Editing an antibody Fv against ClpS

The target is the ATP-dependent Clp protease adaptor protein ClpS from Bacteroidia: MTSKETKRKPDSGKQNEACGGYSLILHNDDVHNFDYVIEALVDICDHDYEQAIQCTLITHHKGSCDIRKGKFETLKQMKDALQQRELNSTIDILT

The starting binder is an antibody Fv: VH: QVQLQQSGPRLVRPSQTLSLTCAISGDSINTRGVSYSWIRQSPSRGLEWLGRTRLYSRRKNDYAVSVKSRITVNPDTSRNQFTLQLNSVTPEDTALYYCARSESGKKKDDPDRRFYWGQGTLVTVSS VL: QSALTQPASVSGSPGQSITISCTGTSSGIVVIEFVNWYQQHPDKAPKVLLYEVSNRPSGVSSRFSGSKSGNTASLTISGLQAEDQADYHCSSPVLNQSLVFGGGTKLTVL

This is the structural model for those sequences.
């Protein structure tokens, strides 16, 4: 199945300039332990440990977590890198 | 089988730099998903994590807040080892120092979780 | 004061079950889901028993099990044996990027 990746309004991202209009969403897989996921978020998505821990827990408990906002091409690079680490993610339009 | 072998002086004078080395066999320091740490143990403080290095990680080194201003952990890929340098030591730094290897991975059925500890080095800081 | 609290000592007789607790204090932001457990015999380095609360590495006896409830993680040792006499430590990350250990629990087998 394909996902939709268009966005119309900016968000407060980038940090305060969400010009890209997209979100990167991490999905739970129950295959990898928490430390594996935390390291991937730090390495690939530029999380500090606090953010990586929180996102890992949200993903585990809620099934998914918005882990980064930005421009499509930036998020696509992150998505591809996460996939190389066997982690599932999608890119959604910010609403 | 991964083994961690520690070496270094056992007596250090106050205000000097404590330097310890941890040599790795059975694995490469370059292995992705692996971090190497220094942890110390004393009767008054119990186990204290000091810092770690992750070669090829975006955040290569992390240090405990309590020692961040004085500590450096250096990987040495050519010798497959890593070092601890703790500057400006005081008698409060007297402890049994361990190096340790941890590996991130998959499900609870992964073999042994890959936590390996060195044999420990008792370092005394005194005049 | 550690962000994790363990009882200083626990004792039990051979064949019994005992439980050692590891509780996050209000002074630190501890993520109880990430608690690891270590066994340390005298004059030896710690050895991991459990990671992320309840995951048991291969080579660790199934007599060791872990659980959590609220802000407390628990290590349970069933069928207590003399060789289980050791110190037991828990650890967890805190949100300021420090790894923290509990104060340790000395287990005595009577």
């Amino acid at each position: 199945m394909t996902s939709k990746e268009t966005k119309r309004k900016p968000d407060s991202g980038k940090q305060n300039e969400a010009c890209g209009g997209y979100s990167l969403i991490l999905h739970n897989d129950d295959v990898h332990n928490f430390d594996y996921v935390i390291e991937a978020l730090v390495d690939i998505c530029d999380h500090d440990y606090e953010q990586a821990i929180q996102c890992t827990l949200i993903t585990h408990h809620k099934g998914s977590c918005d882990i980064r906002k930005g421009k499509f091409e930036t998020l696509k690079q992150m998505k591809d890198a996460l996939q190389q680490r066997e982690l599932n993610s999608t890119i959604d339009i910010l609403t | 089988q991964v083994q961690l072998q520690q070496s270094g002086p056992r007596l250090v004078r106050p205000s000097q730099t404590l330097s310890l080395t941890c040599a790795i066999s059975g694995d490469s320091i370059n292995t992705r998903g692996v971090s190497y740490s220094w942890i110390r143990q004393s009767p008054s403080r119990g186990l204290e994590w000091l810092g770690r290095t992750r070669l090829y990680s975006r955040r290569k080194n992390d240090y405990a807040v309590s020692v961040k201003s004085r500590i450096t952990v250096n990987p040495d890929t050519s010798r497959n080892q890593f070092t601890l340098q703790l500057n400006s030591v005081t008698p409060e730094d007297t402890a049994l120092y361990y190096c340790a290897r941890s590996e991130s991975g998959k499900k609870k059925d992964d073999p042994d979780r890959r936590f390996y500890w060195g044999q420990g080095t008792l370092v005394t800081v005194s005049s | 004061q550690s962000a994790l609290t363990q009882p200083a000592s626990v004792s039990g007789s051979p064949g019994q079950s005992i439980t050692i607790s590891c509780t996050g204090t209000s002074s630190g932001i501890v993520v109880i889901e990430f608690v690891n457990w270590y066994q340390q015999h005298p004059d030896k380095a710690p050895k991991v028993l459990l990671y992320e609360v309840s995951n048991r590495p291969s080579g660790v006896s199934s007599r060791f099990s872990g659980s959590k409830s609220g802000n407390t993680a628990s290590l349970t040792i069933s069928g207590l044996q003399a060789e289980d006499q050791a110190d037991y430590h828990c650890s967890s990350p805190v949100l300021n990027q420090s790894l923290v250990f509990g104060g340790g629990t000395k287990l005595t087998v009577l």

On the target, the site includes a loop from Asp30 to Asn33, a hydrophobic helical surface formed by Phe34, Ile38, Ile53 and Leu57, and the acidic Asp35, Glu39 and Asp43, along with Tyr36 and Tyr49. Numbering is sequential along each chain. All structures and binding effects here are computed rather than measured. Each design is compared with the reference, the best design so far, initially the starting Fv.

Light-chain Glu33 touches target Phe34 and Leu57 and hydrogen-bonds to His61, while light-chain Phe34 rests against target Phe34, Ile38 and Ile53. Is binding weaker or stronger with E33F+F34V?

Prediction: Weaker. No reliable bound arrangement emerges. Losing the hydrogen bond or shrinking the hydrophobic contact could each be responsible.

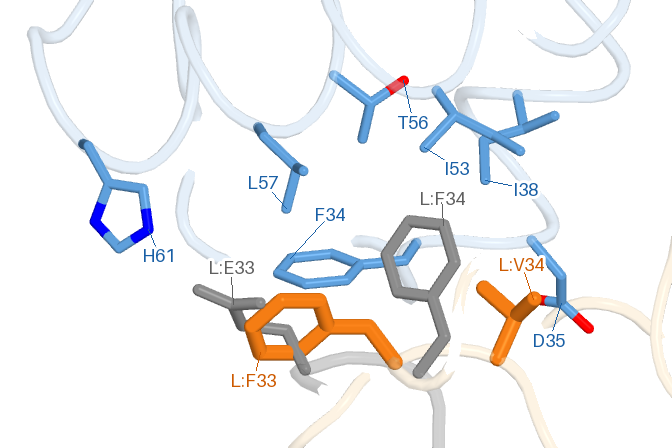
Light-chain E33F+F34V near target Phe34, Leu57 and His61, with old side chains gray, new ones orange and target residues blue. In every panel, a dashed line is a polar contact in that particular model; the discussion ignores those that don't recur across predictions.

Heavy-chain Gly105 hydrogen-bonds through its backbone to target Asn33, and light-chain Leu95 touches target Glu50 and Ile53. Is binding preserved with G105F+L95K?

Prediction: No, it is reduced, and the binder's placement is uncertain. A ring may not fit where glycine approaches the target, and lysine may suit target Ile53 poorly.

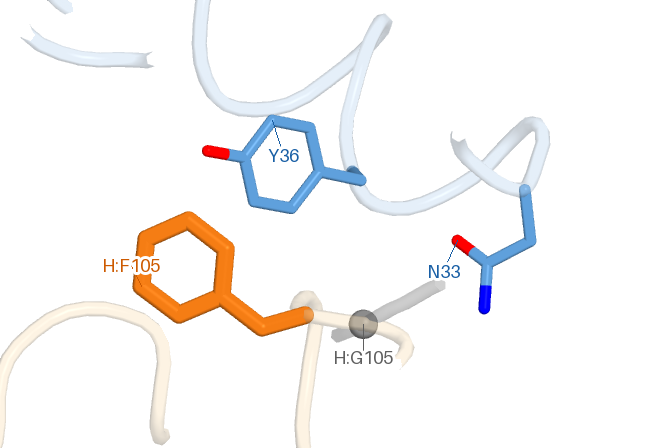
Heavy-chain G105F, laid onto the reference pose, near target Asn33 and Tyr36.

Heavy-chain Lys107 touches target Val31 and pairs with its backbone. Light-chain Glu52 touches target Asn33 and Phe34, hydrogen-bonding to the latter's backbone. Does K107G+E52S tighten or loosen the complex?

Prediction: It loosens the complex, leaving no dependable pose. Glycine may make the loop too flexible, and serine may be too short to keep glutamate's bond.

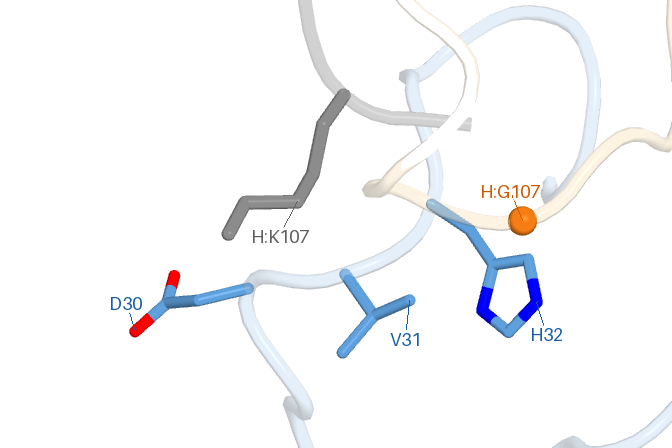
Heavy-chain K107G, laid onto the reference pose, near target Asp30, Val31 and His32.

Heavy-chain Arg54 forms a salt bridge with target Glu39, and light-chain Phe34 sits on the hydrophobic surface. Does binding go down after R54K+F34W?

Prediction: No, it stays about level, so the reference stands. Tryptophan keeps phenylalanine's partners, suggesting room for a larger ring. Lysine only grazes target Glu39, and contacts elsewhere with target Val31 and Ile53 are lost.

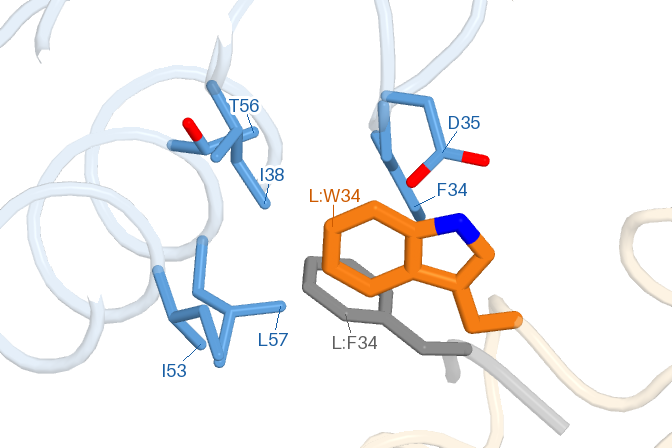
Light-chain F34W near target Phe34, Ile38 and Ile53.

Heavy-chain Lys106 lies against target Val31 and His32 and forms a salt bridge with Glu86. Light-chain Glu33 hydrogen-bonds to target His61. What happens to binding with K106M+E33D?

Prediction: It likely goes down, and the complex cannot be modelled with confidence. Methionine cannot form the salt bridge, and aspartate may fall short of the histidine.

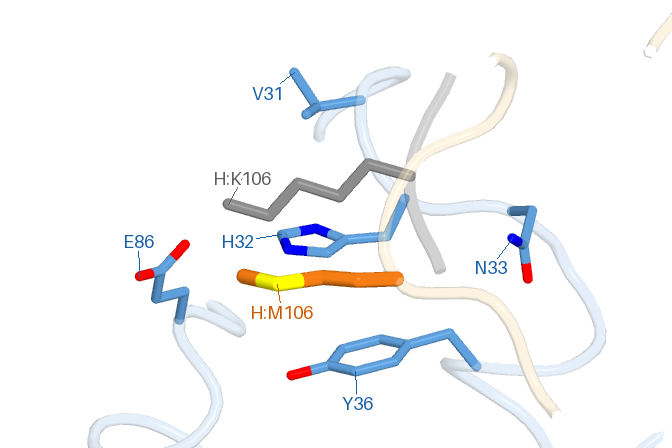
Heavy-chain K106M near target Val31, His32 and Glu86.

Heavy-chain Lys107 holds target Val31, while light-chain Phe34 meets target Phe34, Ile38 and Ile53. Is binding weaker or stronger with K107V+F34Y?

Prediction: Weaker, with no trustworthy pose. Branched valine might disturb the backbone pairing, or tyrosine's hydroxyl might sit badly among nonpolar groups.

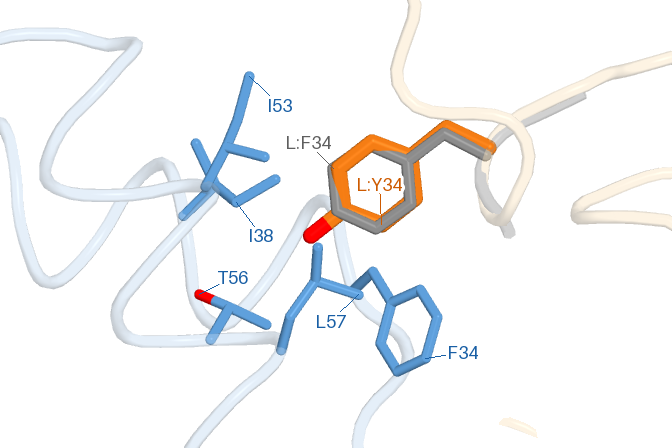
Light-chain F34Y near target Phe34, Ile38 and Ile53.

Heavy-chain Ser57 hydrogen-bonds to target Asp43, and light-chain Glu52 to the backbone of target Phe34. Is binding preserved with S57N+E52N?

Prediction: Yes, essentially preserved, and the reference is unchanged. Both bonds disappear, although heavy-chain Asn57 still touches target Asp43. Gains elsewhere may compensate, including a salt bridge from heavy-chain Arg113 to target Asp35.

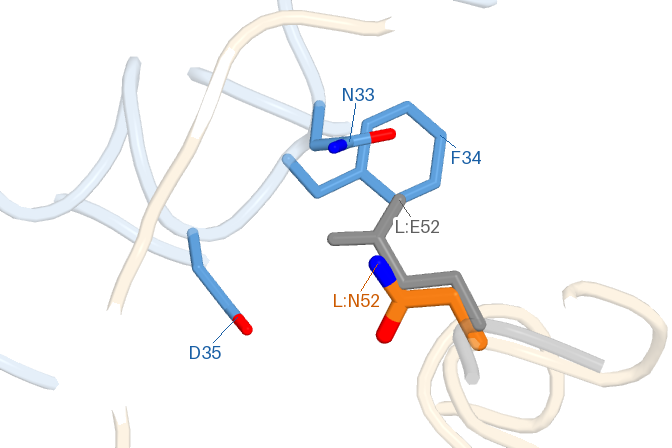
Light-chain E52N near target Asn33, Phe34 and Asp35.

Heavy-chain Arg54 pairs with target Glu39, and heavy-chain Gly105 with target Asn33. Does R54G+G105M tighten or loosen the complex?

Prediction: It loosens the complex, and the binder finds no convincing position. Removing the salt bridge and crowding the target's loop are both plausible causes.

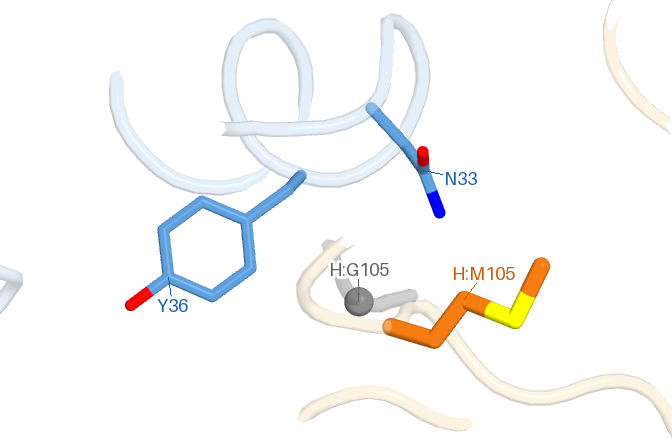
Heavy-chain G105M near target Asn33 and Tyr36.

Light-chain Tyr51, in the framework, only brushes target Asn33, while light-chain Gln97 in CDR-L3 leans on target Tyr49. Does binding go down after Y51F+Q97G?

Prediction: No, it goes up, and this design becomes the reference. Neither new residue makes much contact, but heavy-chain Asp62 now meets target Tyr49, and light-chain Leu95 pairs backbones with target Glu50. Glycine may let CDR-L3 settle closer, though its effect is not isolated.

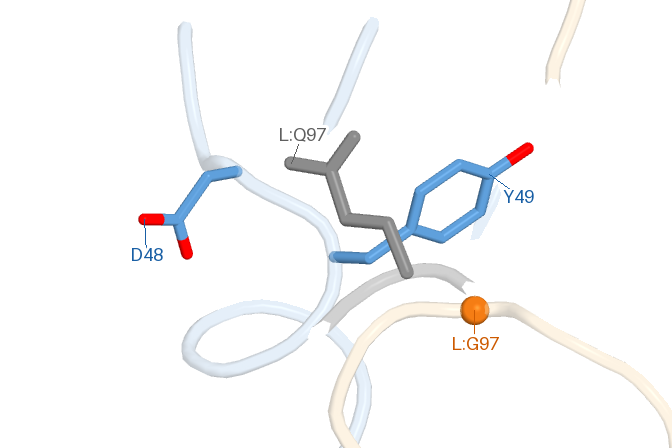
Light-chain Q97G near target Asp48 and Tyr49.

Heavy-chain Glu103 grazes target Asn33, the residue to which heavy-chain Gly105 hydrogen-bonds. What happens to binding with E103N+G105R?

Prediction: It likely goes down. The new asparagine remains peripheral, while arginine touches target Tyr36 and lacks glycine's backbone bonds. That exchange probably contributes to the decline.

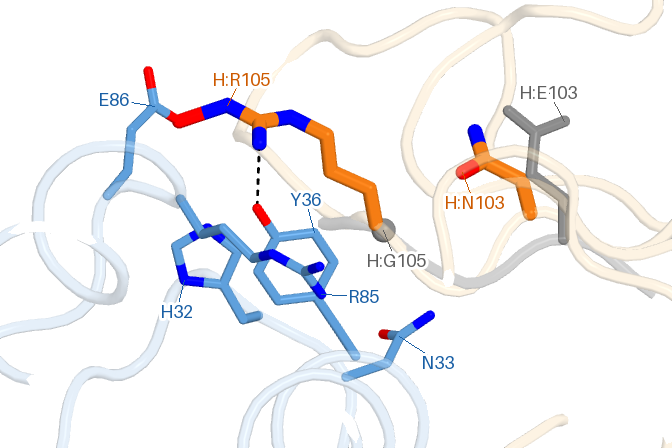
Heavy-chain E103N+G105R near target His32, Asn33 and Tyr36.

In the current reference, heavy-chain Arg54 hydrogen-bonds to target Tyr49. Heavy-chain Ser104 touches target Asp35 and Tyr36 and hydrogen-bonds to Glu39. Is binding weaker or stronger with R54K+S104L?

Prediction: Stronger, and both edits enter the reference. Lysine keeps the bond to target Tyr49, and both it and heavy-chain Arg52 form salt bridges with target Glu39, which leucine also touches. Better charge pairing may explain the gain.

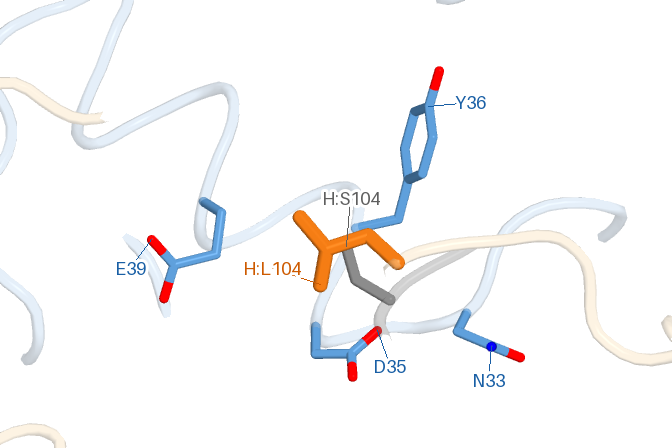
Heavy-chain S104L near target Asp35, Tyr36 and Glu39.

Heavy-chain Leu104 covers target Asp35, Tyr36 and Glu39, and light-chain Phe34 now touches target Phe34, Ile38, Ile53 and Leu57. Is binding preserved with L104S+F34L?

Prediction: Preserved and improved, giving a new reference. The restored serine touches target Asp35 and Tyr36, and light-chain Leu34 keeps target Phe34 and Ile38. Heavy-chain Gly105 gains a backbone bond to target Asp35, while salt bridges to target Glu39 and Asp46 are lost. Smaller side chains may seat the binder better, but the contacts give no clear explanation.

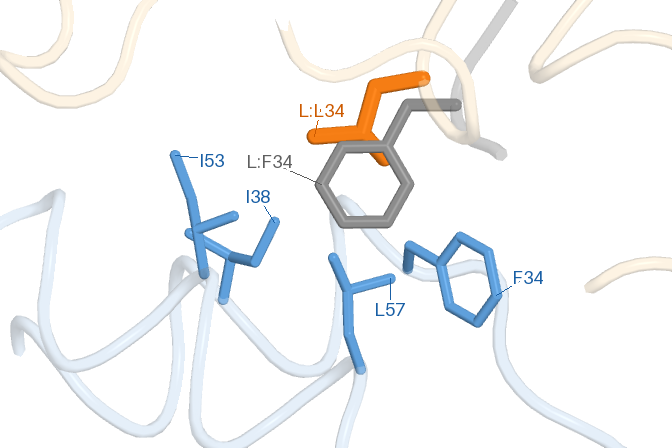
Light-chain F34L near target Phe34, Ile38, Ile53 and Leu57.

Heavy-chain Lys106 and Lys107 line the target's loop, making backbone bonds to its Asn33 and Val31, and the former pairs with target Glu86. Does K106E+K107P tighten or loosen the complex?

Prediction: It loosens the complex greatly, and no credible pose remains. Glutamate probably repels target Glu86, while proline restricts the backbone and has no amide hydrogen to donate.

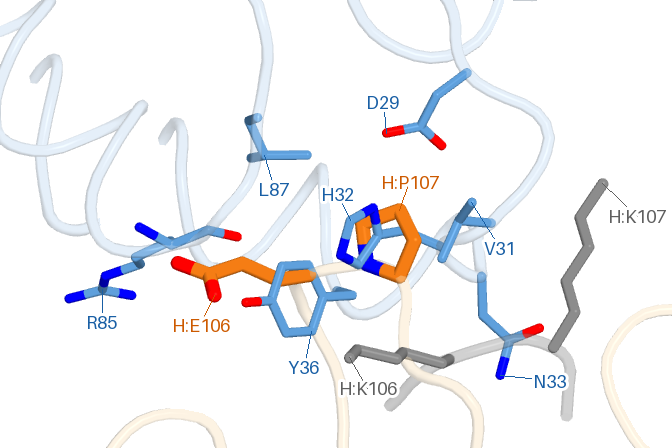
Heavy-chain K106E+K107P, laid onto the reference pose, near target Val31, His32 and Asn33.

Heavy-chain Lys54 hydrogen-bonds to target Tyr49, and heavy-chain Gly105 to target Asn33 and Asp35. Does binding go down after K54Y+G105R?

Prediction: Yes, sharply. The binder shifts, tyrosine rests against target Tyr49, and arginine only skims target Asn33, Asp35 and Tyr36. The hydrogen bonds at both positions vanish, again suggesting that glycine's place cannot take bulk.

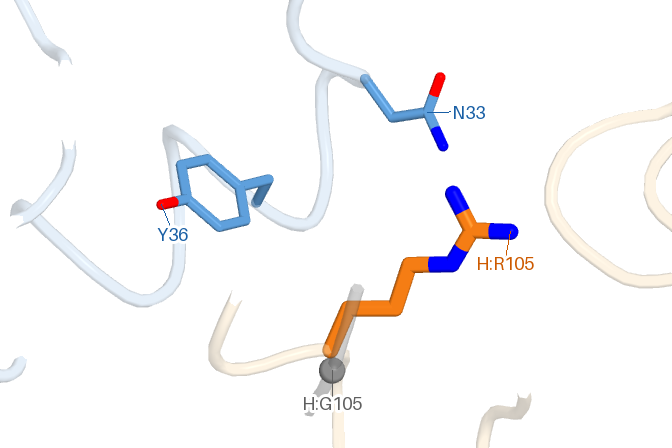
Heavy-chain G105R near target Asn33 and Tyr36, with the old binder laid onto the new pose.

Heavy-chain Glu103 has only marginal contact with target Asp35, as does light-chain Gly97 with target Tyr49. What happens to binding with E103D+G97F?

Prediction: It likely falls steeply. Aspartate makes no lasting contact. Phenylalanine reaches target Tyr49, but heavy-chain Lys54 loses its bond to that residue and heavy-chain Gly105 its bond to target Asp35. The ring may wedge the interface out of alignment, though aspartate could also contribute.

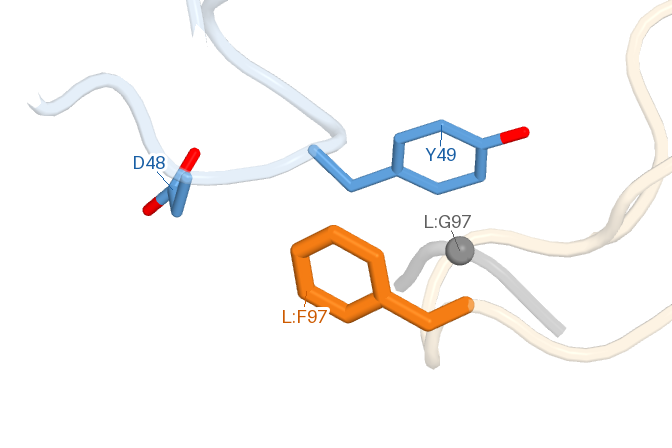
Light-chain G97F near target Asp48 and Tyr49.

Light-chain Leu34 touches target Phe34 and Ile38, while light-chain Asn55 hardly reaches target Asn33. Is binding weaker or stronger with L34I+N55G?

Prediction: Neither, so the reference stays. Isoleucine keeps only target Phe34, glycine makes no steady contact, and heavy-chain Tyr56 loses a bond to target Glu39. These losses appear tolerable.

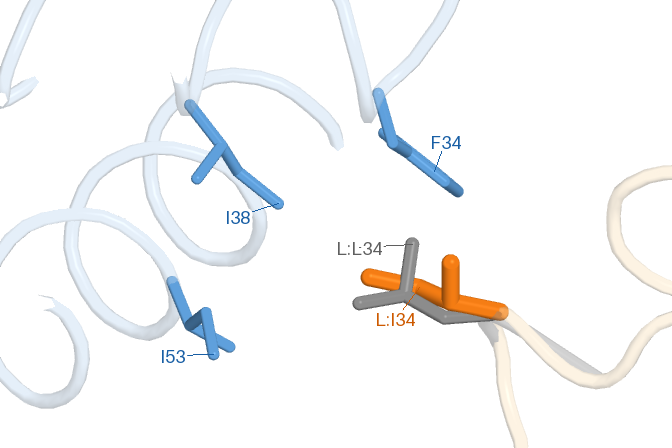
Light-chain L34I near target Phe34, Ile38 and Ile53.

The best design overall carries heavy-chain R54K and light-chain F34L+Y51F+Q97G: VH: QVQLQQSGPRLVRPSQTLSLTCAISGDSINTRGVSYSWIRQSPSRGLEWLGRTKLYSRRKNDYAVSVKSRITVNPDTSRNQFTLQLNSVTPEDTALYYCARSESGKKKDDPDRRFYWGQGTLVTVSS VL: QSALTQPASVSGSPGQSITISCTGTSSGIVVIELVNWYQQHPDKAPKVLLFEVSNRPSGVSSRFSGSKSGNTASLTISGLQAEDQADYHCSSPVLNGSLVFGGGTKLTVL

It is predicted to bind far better than the start, with moderate confidence in the modelled interface.

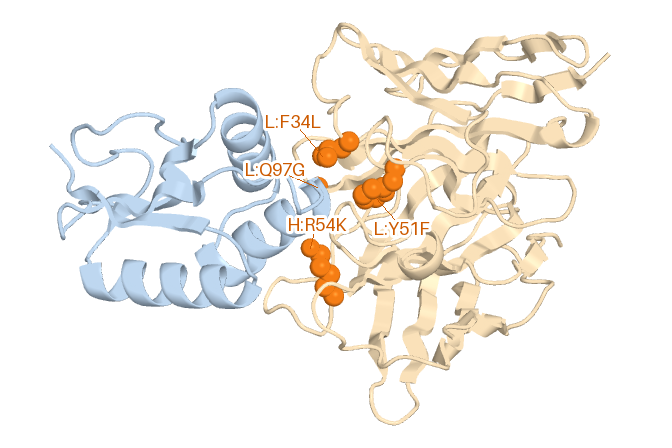
The final complex, with the target pale blue, the binder pale orange and side chains that differ from the start as orange spheres.

What does ClpS want from a binder? Because the edits come in pairs, preferences at single positions are inferences. The predictions favor a CDR-H3 whose backbone bonds to target Val31, Asn33 and Asp35, with heavy-chain Gly105 allowing a close approach, Lys106 supplying a positive charge for target Glu86, and heavy-chain Lys107 lying along the target's loop.

On the hydrophobic surface they favor a medium aliphatic residue, leucine or isoleucine, at light-chain position 34, with light-chain Glu33 and Leu95 retained. Around target Tyr49 they favor a hydrogen-bond donor such as heavy-chain Lys54 and the small light-chain Gly97. They disfavor bulk at heavy-chain position 105 or light-chain position 97, and replacing heavy-chain Lys106 or Lys107. In these models, a new side-chain contact tends to be a poor trade for the backbone hydrogen bonds of CDR-H3.